The binder covers a patch of dihydroneopterin aldolase, from Alphaproteobacteria, made of a glutamate-rich helix, a neighbouring strand and nearby loops. It is a nanobody of 120 residues, numbered sequentially rather than by an antibody scheme.

Target: MDDVEEMEVHQRIFLRDYEVVASIGIHEFERKNPQRIIVDVSLEISGDAQKRSAEDRIETVLDYDFLRDCIRDIVIDRHFNLQETLCAEILEICLGPEAVVGARVSTRKPDVYPDCDSVGVEMEFRKGLPEL

Starting nanobody: QVQLQESGGGLVQAGGSLRLSCAASGSIANAFGLGWYRQAPGKQRELVAAIFKGGTINYANSVKGRFTISRDNAANTVYLQMNSLKPEDTAVYYCNVYELSVLTPSKTYWGQGTQVTVSS

This is the structural model for those sequences.
């Protein structure tokens, strides 16, 4: 009888259009010339974390500065051959905090083609109930 | 294609231990995530533990401190060590491999499950 659920708000925390400069790609000019990469992150937050945030407390709130720093640390002083490798590493970092029950990450190269905004990779993983 | 087979389930008294194994028919070294899920009768399947390619590990709060997930890439096997078992841990336990892909939909592979029954 105590399993009657209240209506639940689904909360996401996001970082949009975060720009980093990364050494990425398989071509020689890409190895010599780091390029702009635009990163989007969307994090689904657990009900327990939502309750703590609703109490206007900072004790376990996810920190946007920390997320930005983690992404920067992933790209600093290294070369990636494939965008999916970078995207997957960012995704894994985003899944580390207990409060995060799912994450969606995209990385985009905005400077590849003059006739489209960008080309990129998007990945998503949900910890809870996996897709059948 | 990866085929998964769980083993190590059974009947155990409360407070006891079991070790589950999940043997994969192919390499798991490049899988994004490896996991153990469980489903009790009348309940939804839930995550128990996950280990990701870079070494990040997650546990459900209900099993934290009692269960340990590990992997042996050379043996293509994922393990779940379950200690201090409680009757509420009774469920079918499923092994899961999650592969990310750019050119095809990401794929999830499941084993057939192994029953764990914890008697009081």
């Amino acid at each position: 009888m105590d399993d009657v659920e209240e209506m639940e708000v689904h909360q996401r925390i996001f970082l949009r259009d975060y720009e980093v400069v990364a050494s990425i790609g398989i071509h020689e000019f890409e190895r010599k010339n780091p390029q702009r990469i635009i990163v989007d992150v969307s994090l689904e937050i657990s009900g327990d974390a939502q309750k703590r945030s609703a109490e206007d407390r900072i004790e376990t709130v996810l920190d946007y500065d920390f997320l930005r720093d983690c992404i920067r640390d992933i790209v600093i002083d290294r070369h990636f051959n494939l965008q999916e490798t970078l995207c997957a590493e960012i995704l894994e970092i985003c899944l580390g905090p207990e409060a995060v029950v799912g994450a969606r990450v995209s990385t985009r190269k905005p400077d590849v083609y003059p006739d489209c905004d960008s080309v990129g990779v998007e990945m998503e993983f949900r910890k809870g109930l996996p897709e059948l | 294609q990866v085929q998964l087979q769980e083993s190590g389930g059974g009947l155990v008294q409360a407070g006891g231990s079991l070790r589950l194994s999940c043997a994969a028919s192919g390499s798991i070294a490049n899988a994004f995530g490896l996991g153990w899920y469980r489903q009790a009768p009348g309940k939804q399947r839930e995550l128990v533990a996950a280990i990701f390619k870079g070494g990040t590990i997650n546990y459900a709060n209900s099993v934290k401190g009692r269960f340990t997930i590990s992997r042996d890439n050379a043996a293509n096997t994922v393990y779940l060590q379950m200690n201090s078992l409680k009757p509420e841990d009774t469920a079918v336990y499923y092994c899961n491999v999650y592969e990310l892909s750019v050119l095809t939909p990401s794929k999830t592979y499941w084993g057939q499950g192994t029953q764990v029954t914890v008697s009081s």

All structures and binding effects here are computational predictions; nothing is measured experimentally. Each candidate alters the running best, initially the starting nanobody, and is compared with it.

## Binder positions 56 and 100

Thr56 in CDR2 hydrogen-bonds to the target's Glu92, while Leu100 in CDR3 rests against its Ala88 and Met123. Would Thr56→Tyr/Leu100→Phe change how the nanobody binds? Yes, predicted binding is far weaker. No reliable placement emerges; the rings may be too bulky, though neither can be blamed individually.

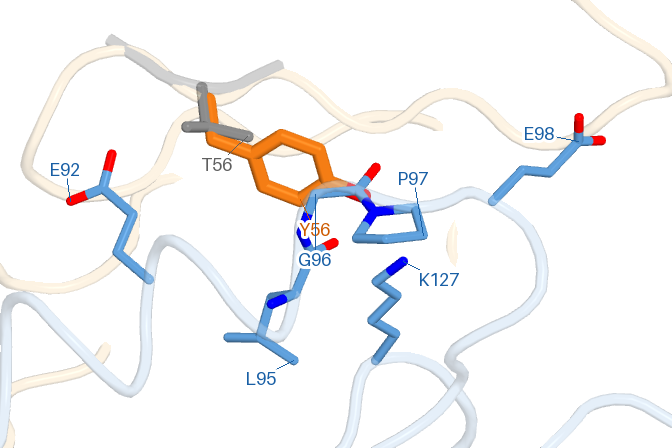
Thr56→Tyr, laid onto the earlier pose near target Glu92, Leu95 and Lys127, with the old side chain gray, the new orange and target residues blue. These views use one predicted model apiece and draw its polar contacts as dashes; the text counts only contacts that most of the models share.

## Binder position 54

Gly54 in CDR2 offers a backbone hydrogen bond to the target's Glu92. What does Gly54→Arg do to affinity? Predicted affinity increases, making this the running best. Arginine keeps that bond, lies along Glu89 and Glu92, and forms a salt bridge with Glu89. This apparently outweighs repulsion from the target's nearby Arg78.

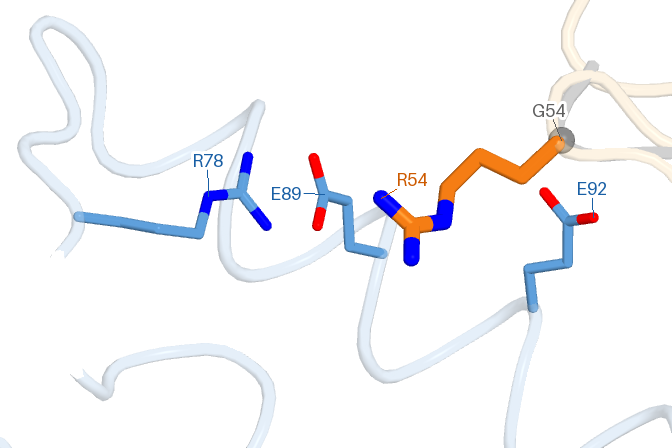
Gly54→Arg with target Arg78, Glu89 and Glu92.

## Binder positions 98 and 108

In CDR3, Tyr98 touches the target's Phe125 and hydrogen-bonds to its Glu124 backbone; Thr108 has no steady partner. Is binding impaired by Tyr98→Val/Thr108→Asp? Yes, the prediction worsens. Valine still reaches Phe125 but cannot make the bond, and aspartate only grazes Pro130. The binder's Tyr37 also loses its bond to the target's Lys127 backbone, suggesting wider loosening.

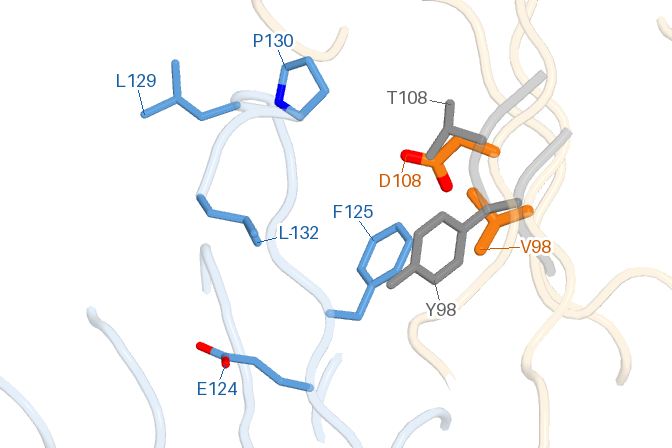
Tyr98→Val/Thr108→Asp with target Glu124, Phe125 and Pro130.

## Binder position 52

Phe52 in CDR2 nestles against the target's Glu92, Leu95 and Phe125. Would Phe52→Ser make any difference? Yes, computed binding is far weaker, with no dependable pose. Small, polar serine presumably cannot cover this largely greasy surface.

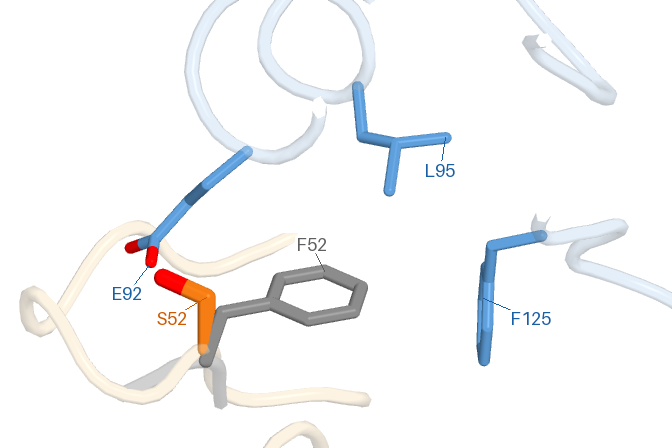
Phe52→Ser, laid onto the earlier pose by target Glu92, Leu95 and Phe125.

## Another side chain at 52

How does Phe52→Leu, replacing the same ring against the target's Leu95 and Phe125, affect affinity? Predicted affinity falls sharply, and the pose is again uncertain. Greasiness alone seems insufficient; the ring's size and flatness probably matter.

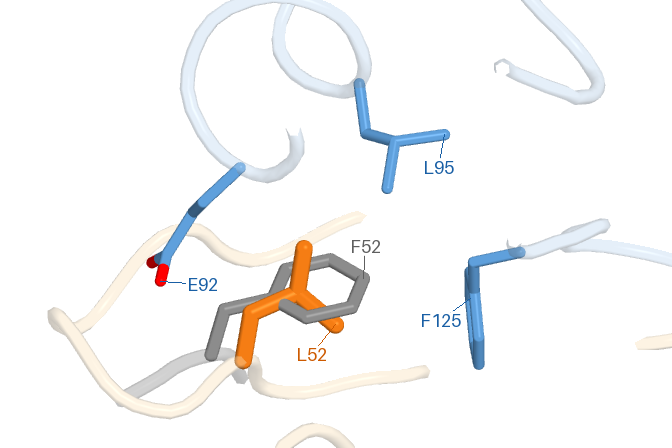
Phe52→Leu with target Glu92, Leu95 and Phe125.

## Binder positions 33 and 106

Neither Gly33 in CDR1 nor Ser106 in CDR3 steadily touches the target. Does Gly33→Ala/Ser106→Asn impair binding? Not at all; modelled binding is greatly enhanced, and both substitutions join the running best. Alanine meets the target's Phe125, while asparagine brushes Glu124 and Leu132. The methyl group plausibly fills a gap, but its share of the gain is not isolated.

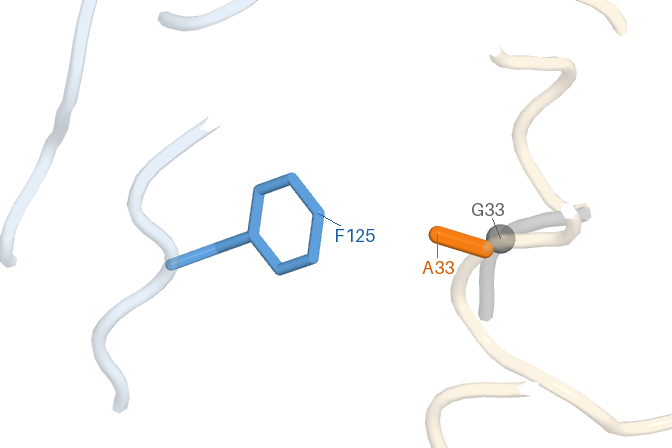
Gly33→Ala with target Phe125.

## Binder positions 32 and 53

Phe32 in CDR1 lies among the target's Ala88, Leu91, Glu92, Leu95 and Phe125; Lys53 in CDR2 skims Glu92. Would Phe32→Ser/Lys53→Arg alter binding? Yes, it is predicted to be much weaker. The nanobody finds no convincing position. Losing the ring is the likelier cause, although the accompanying substitution prevents certainty.

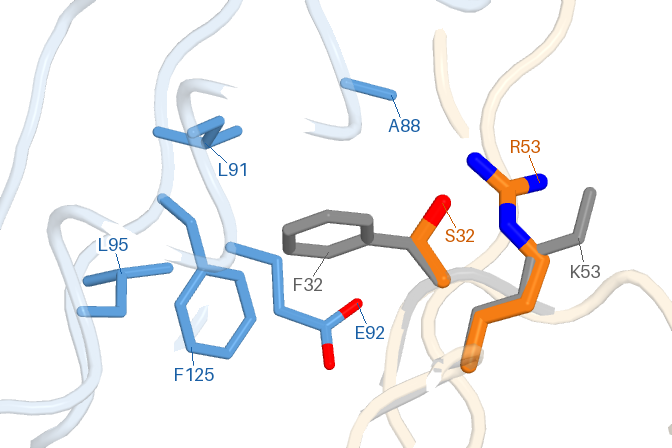
Phe32→Ser/Lys53→Arg, laid onto the earlier pose by target Leu91, Glu92, Leu95 and Phe125.

## Returning to 56 and 100

Thr56 bonds to the target's Glu92 through both side chain and backbone, and Leu100 now touches Met123. What is the effect of Thr56→Val/Leu100→Ile? Computed affinity decreases. Isoleucine retains Met123. Valine resembles threonine in shape but lacks its hydroxyl, so the side-chain bond to Glu92 disappears, which may explain the decline.

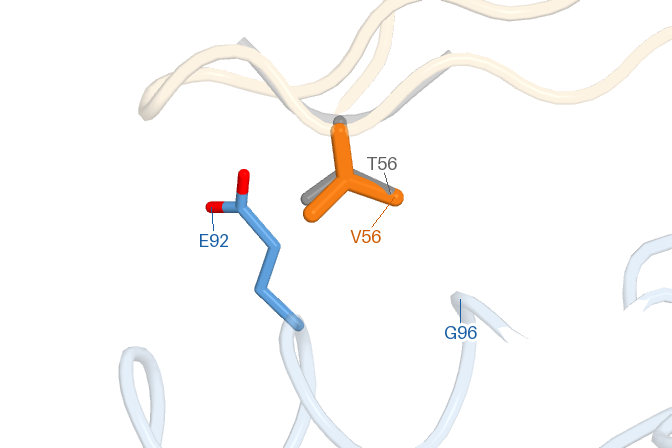
Thr56→Val with target Glu92 and Gly96.

## Binder positions 52 and 55

Phe52 covers the target's Leu95 and Phe125, while Gly55 bonds through its backbone to Glu92. Is binding harmed by Phe52→Trp/Gly55→Ala? Yes, severely, in the prediction, which yields no trustworthy arrangement. Tryptophan may crowd the site, or alanine may strain a turn suited to glycine.

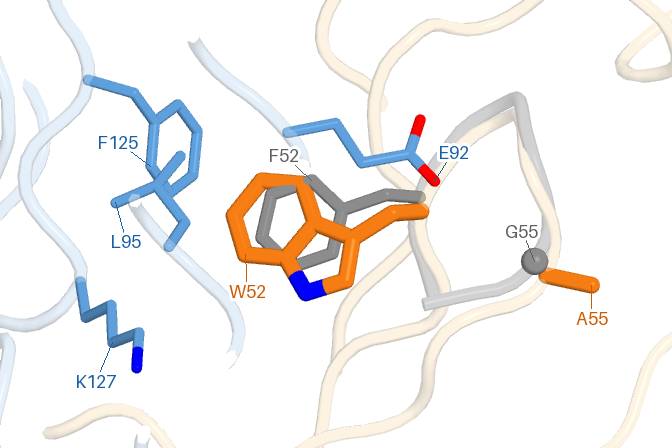
Phe52→Trp/Gly55→Ala with target Glu92, Leu95, Phe125 and Lys127.

## Binder positions 54 and 58

Arg54 pairs with the target's Glu89; Asn58 in CDR2 hydrogen-bonds to its Lys127 and Leu95 backbone. Would Arg54→Leu/Asn58→Asp bind any differently? Yes, more weakly, as modelled. Leucine still touches Glu89 but has no charge. Aspartate gains a salt bridge with Lys127 while giving up asparagine's hydrogen bonds. The new ion pair apparently fails to repay these losses.

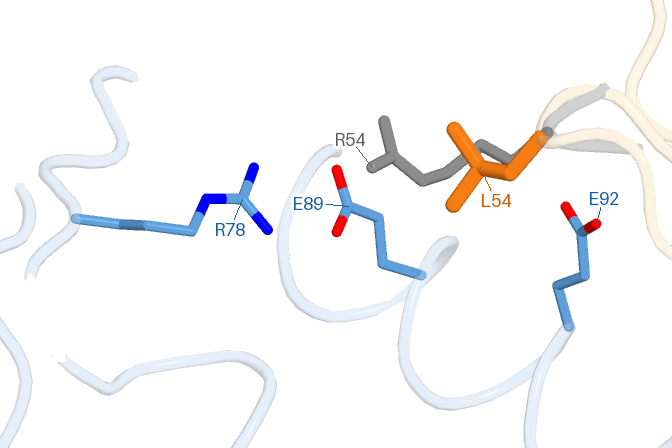
Arg54→Leu with target Arg78, Glu89 and Glu92.

## Binder position 102

Val102 in CDR3 leans on the target's Glu84 and Val121. How does affinity respond to Val102→Ala? There is no discernible predicted effect, and the running best keeps valine. Alanine reaches the same partners, suggesting that the extra bulk contributes little.

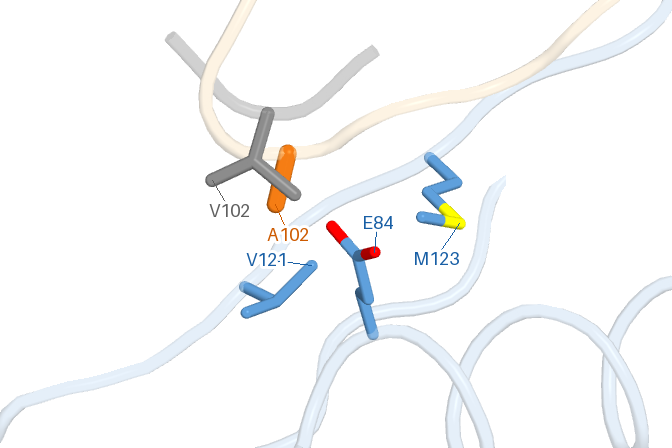
Val102→Ala with target Glu84, Val121 and Met123.

## Binder positions 52 and 54

Phe52 meets the target's Glu92, Leu95 and Phe125, and Arg54 bridges to Glu89. Does Phe52→Ile/Arg54→Tyr impair binding? Yes, computed binding suffers greatly. Isoleucine no longer reaches Phe125; tyrosine adds contact with Ala88 but forfeits the salt bridge. Either loss could be responsible.

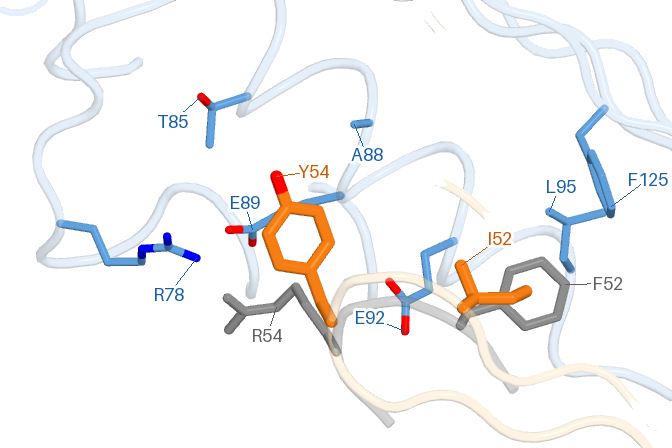
Phe52→Ile/Arg54→Tyr with target Ala88, Glu89, Glu92, Leu95 and Phe125.

## Binder positions 52 and 98

Phe52 and Tyr98 both touch the target's Phe125, with Tyr98 also reaching Pro130 and the Glu124 backbone. Would Phe52→Met/Tyr98→Met shift binding? Yes, it is expected to be far weaker. Met52 loses Phe125, while Met98 keeps only that partner. Flexible chains seem poor replacements for rings here, though their effects cannot be separated.

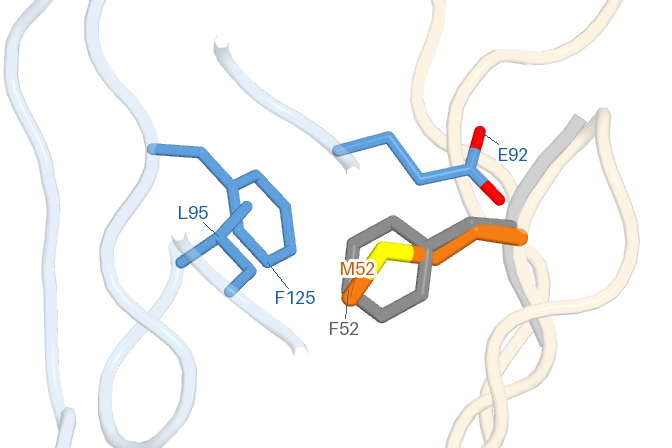
Phe52→Met with target Glu92, Leu95 and Phe125.

## Binder positions 32 and 56

Phe32 sits between the target's helix and Phe125, and Thr56 bonds to Glu92. What happens to affinity with Phe32→Trp/Thr56→Ala? Predicted affinity drops steeply, and no credible pose remains. An oversized ring, a missing hydroxyl or both could account for it.

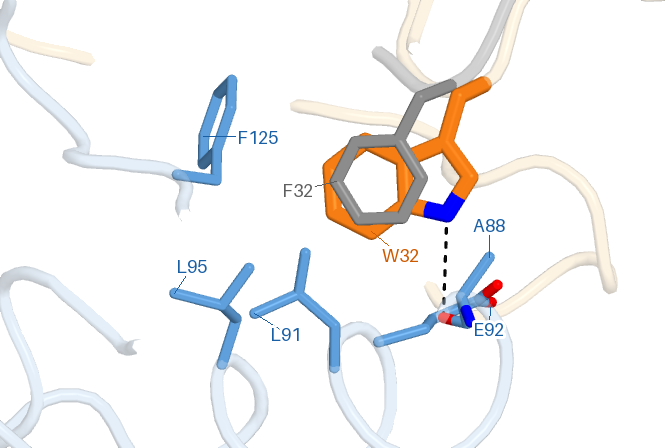
Phe32→Trp with target Ala88, Leu91, Glu92, Leu95 and Phe125.

## Binder position 32

Phe32 spans the target's Ala88, Leu91, Glu92, Leu95 and Phe125. Is binding impaired by Phe32→Tyr, which adds only a hydroxyl? Yes, heavily, according to the prediction. Tyrosine hydrogen-bonds to the backbone of Ala88 and Glu92 but loses Leu95 and Phe125. Accommodating the hydroxyl probably pulls the ring off its hydrophobic seat, costing more than the new bonds return.

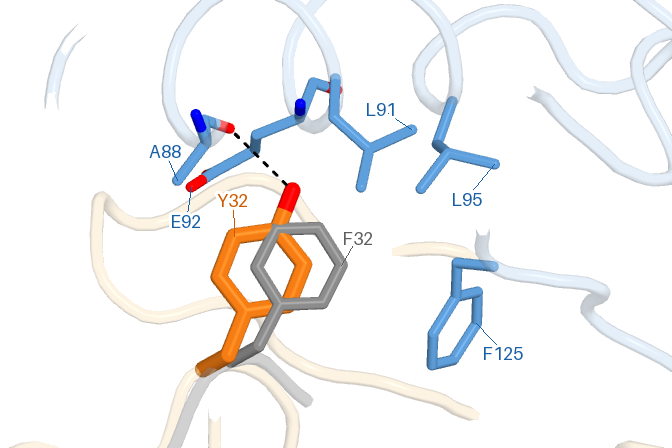
Phe32→Tyr with target Ala88, Leu91, Glu92, Leu95 and Phe125.

## Binder positions 104 and 106

In CDR3, Thr104 has no steady partner, and Asn106 brushes the target's Glu124 and Leu132. Would Thr104→Gly/Asn106→Asp change binding? Yes, predicted binding is stronger, and both are carried forward. Glycine makes no steady contact and aspartate only grazes Glu124. Elsewhere, the binder's Leu100 regains the target's Leu91, while Val102 loses Val121. The loop may settle differently, but these contacts do not clearly explain the gain.

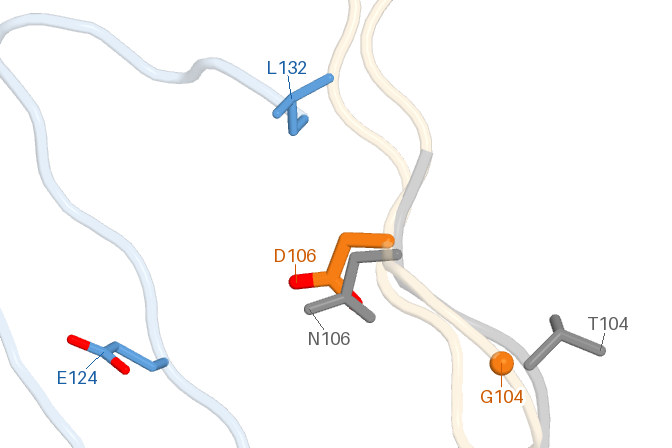
Thr104→Gly/Asn106→Asp with target Glu124 and Leu132.

## What this target wants

The best design overall carries Gly33→Ala/Gly54→Arg/Thr104→Gly/Asn106→Asp, with position 106 having begun as serine. It is predicted to bind far better than the start, with a confidently modelled interface.

Final nanobody: QVQLQESGGGLVQAGGSLRLSCAASGSIANAFALGWYRQAPGKQRELVAAIFKRGTINYANSVKGRFTISRDNAANTVYLQMNSLKPEDTAVYYCNVYELSVLGPDKTYWGQGTQVTVSS

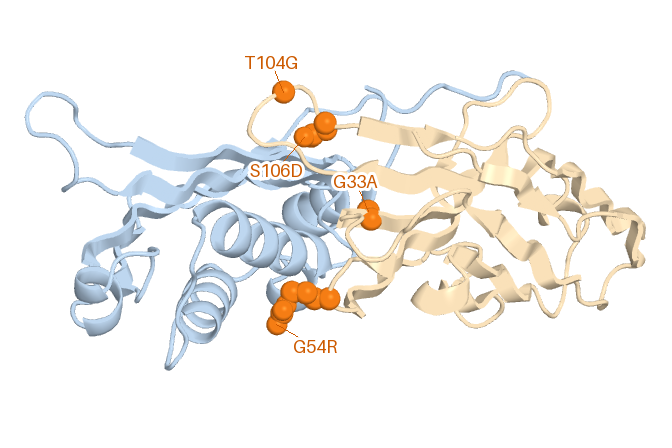
The whole final complex, with the target pale blue, the binder pale orange and side chains that differ from the start as orange spheres.

The predictions favor phenylalanine at binder positions 32 and 52, covering the hydrophobic surface around the target's Leu95 and Phe125. Every candidate replacing either fares far worse. Alanine at binder position 33 adds a small contact with the same Phe125.

Along the target's acidic helix, they favor the binder's positively charged Arg54 facing Glu89, with the Gly55 backbone and Thr56 hydroxyl bonding to Glu92. The binder's Asn58 supplies hydrogen bonds near the target's Lys127, while Tyr98 and Leu100 cover Phe125 and Met123. Evidence for positions 33, 55, 56, 58, 98 and 100 comes only from paired substitutions, as does the preference for Gly104 and Asp106. Binder position 102 tolerates a smaller side chain.

The changes the predictions argue against are shrinking, enlarging or adding polarity to the central phenylalanines, and giving up the binder's polar bonds to the target's Glu89 and Glu92.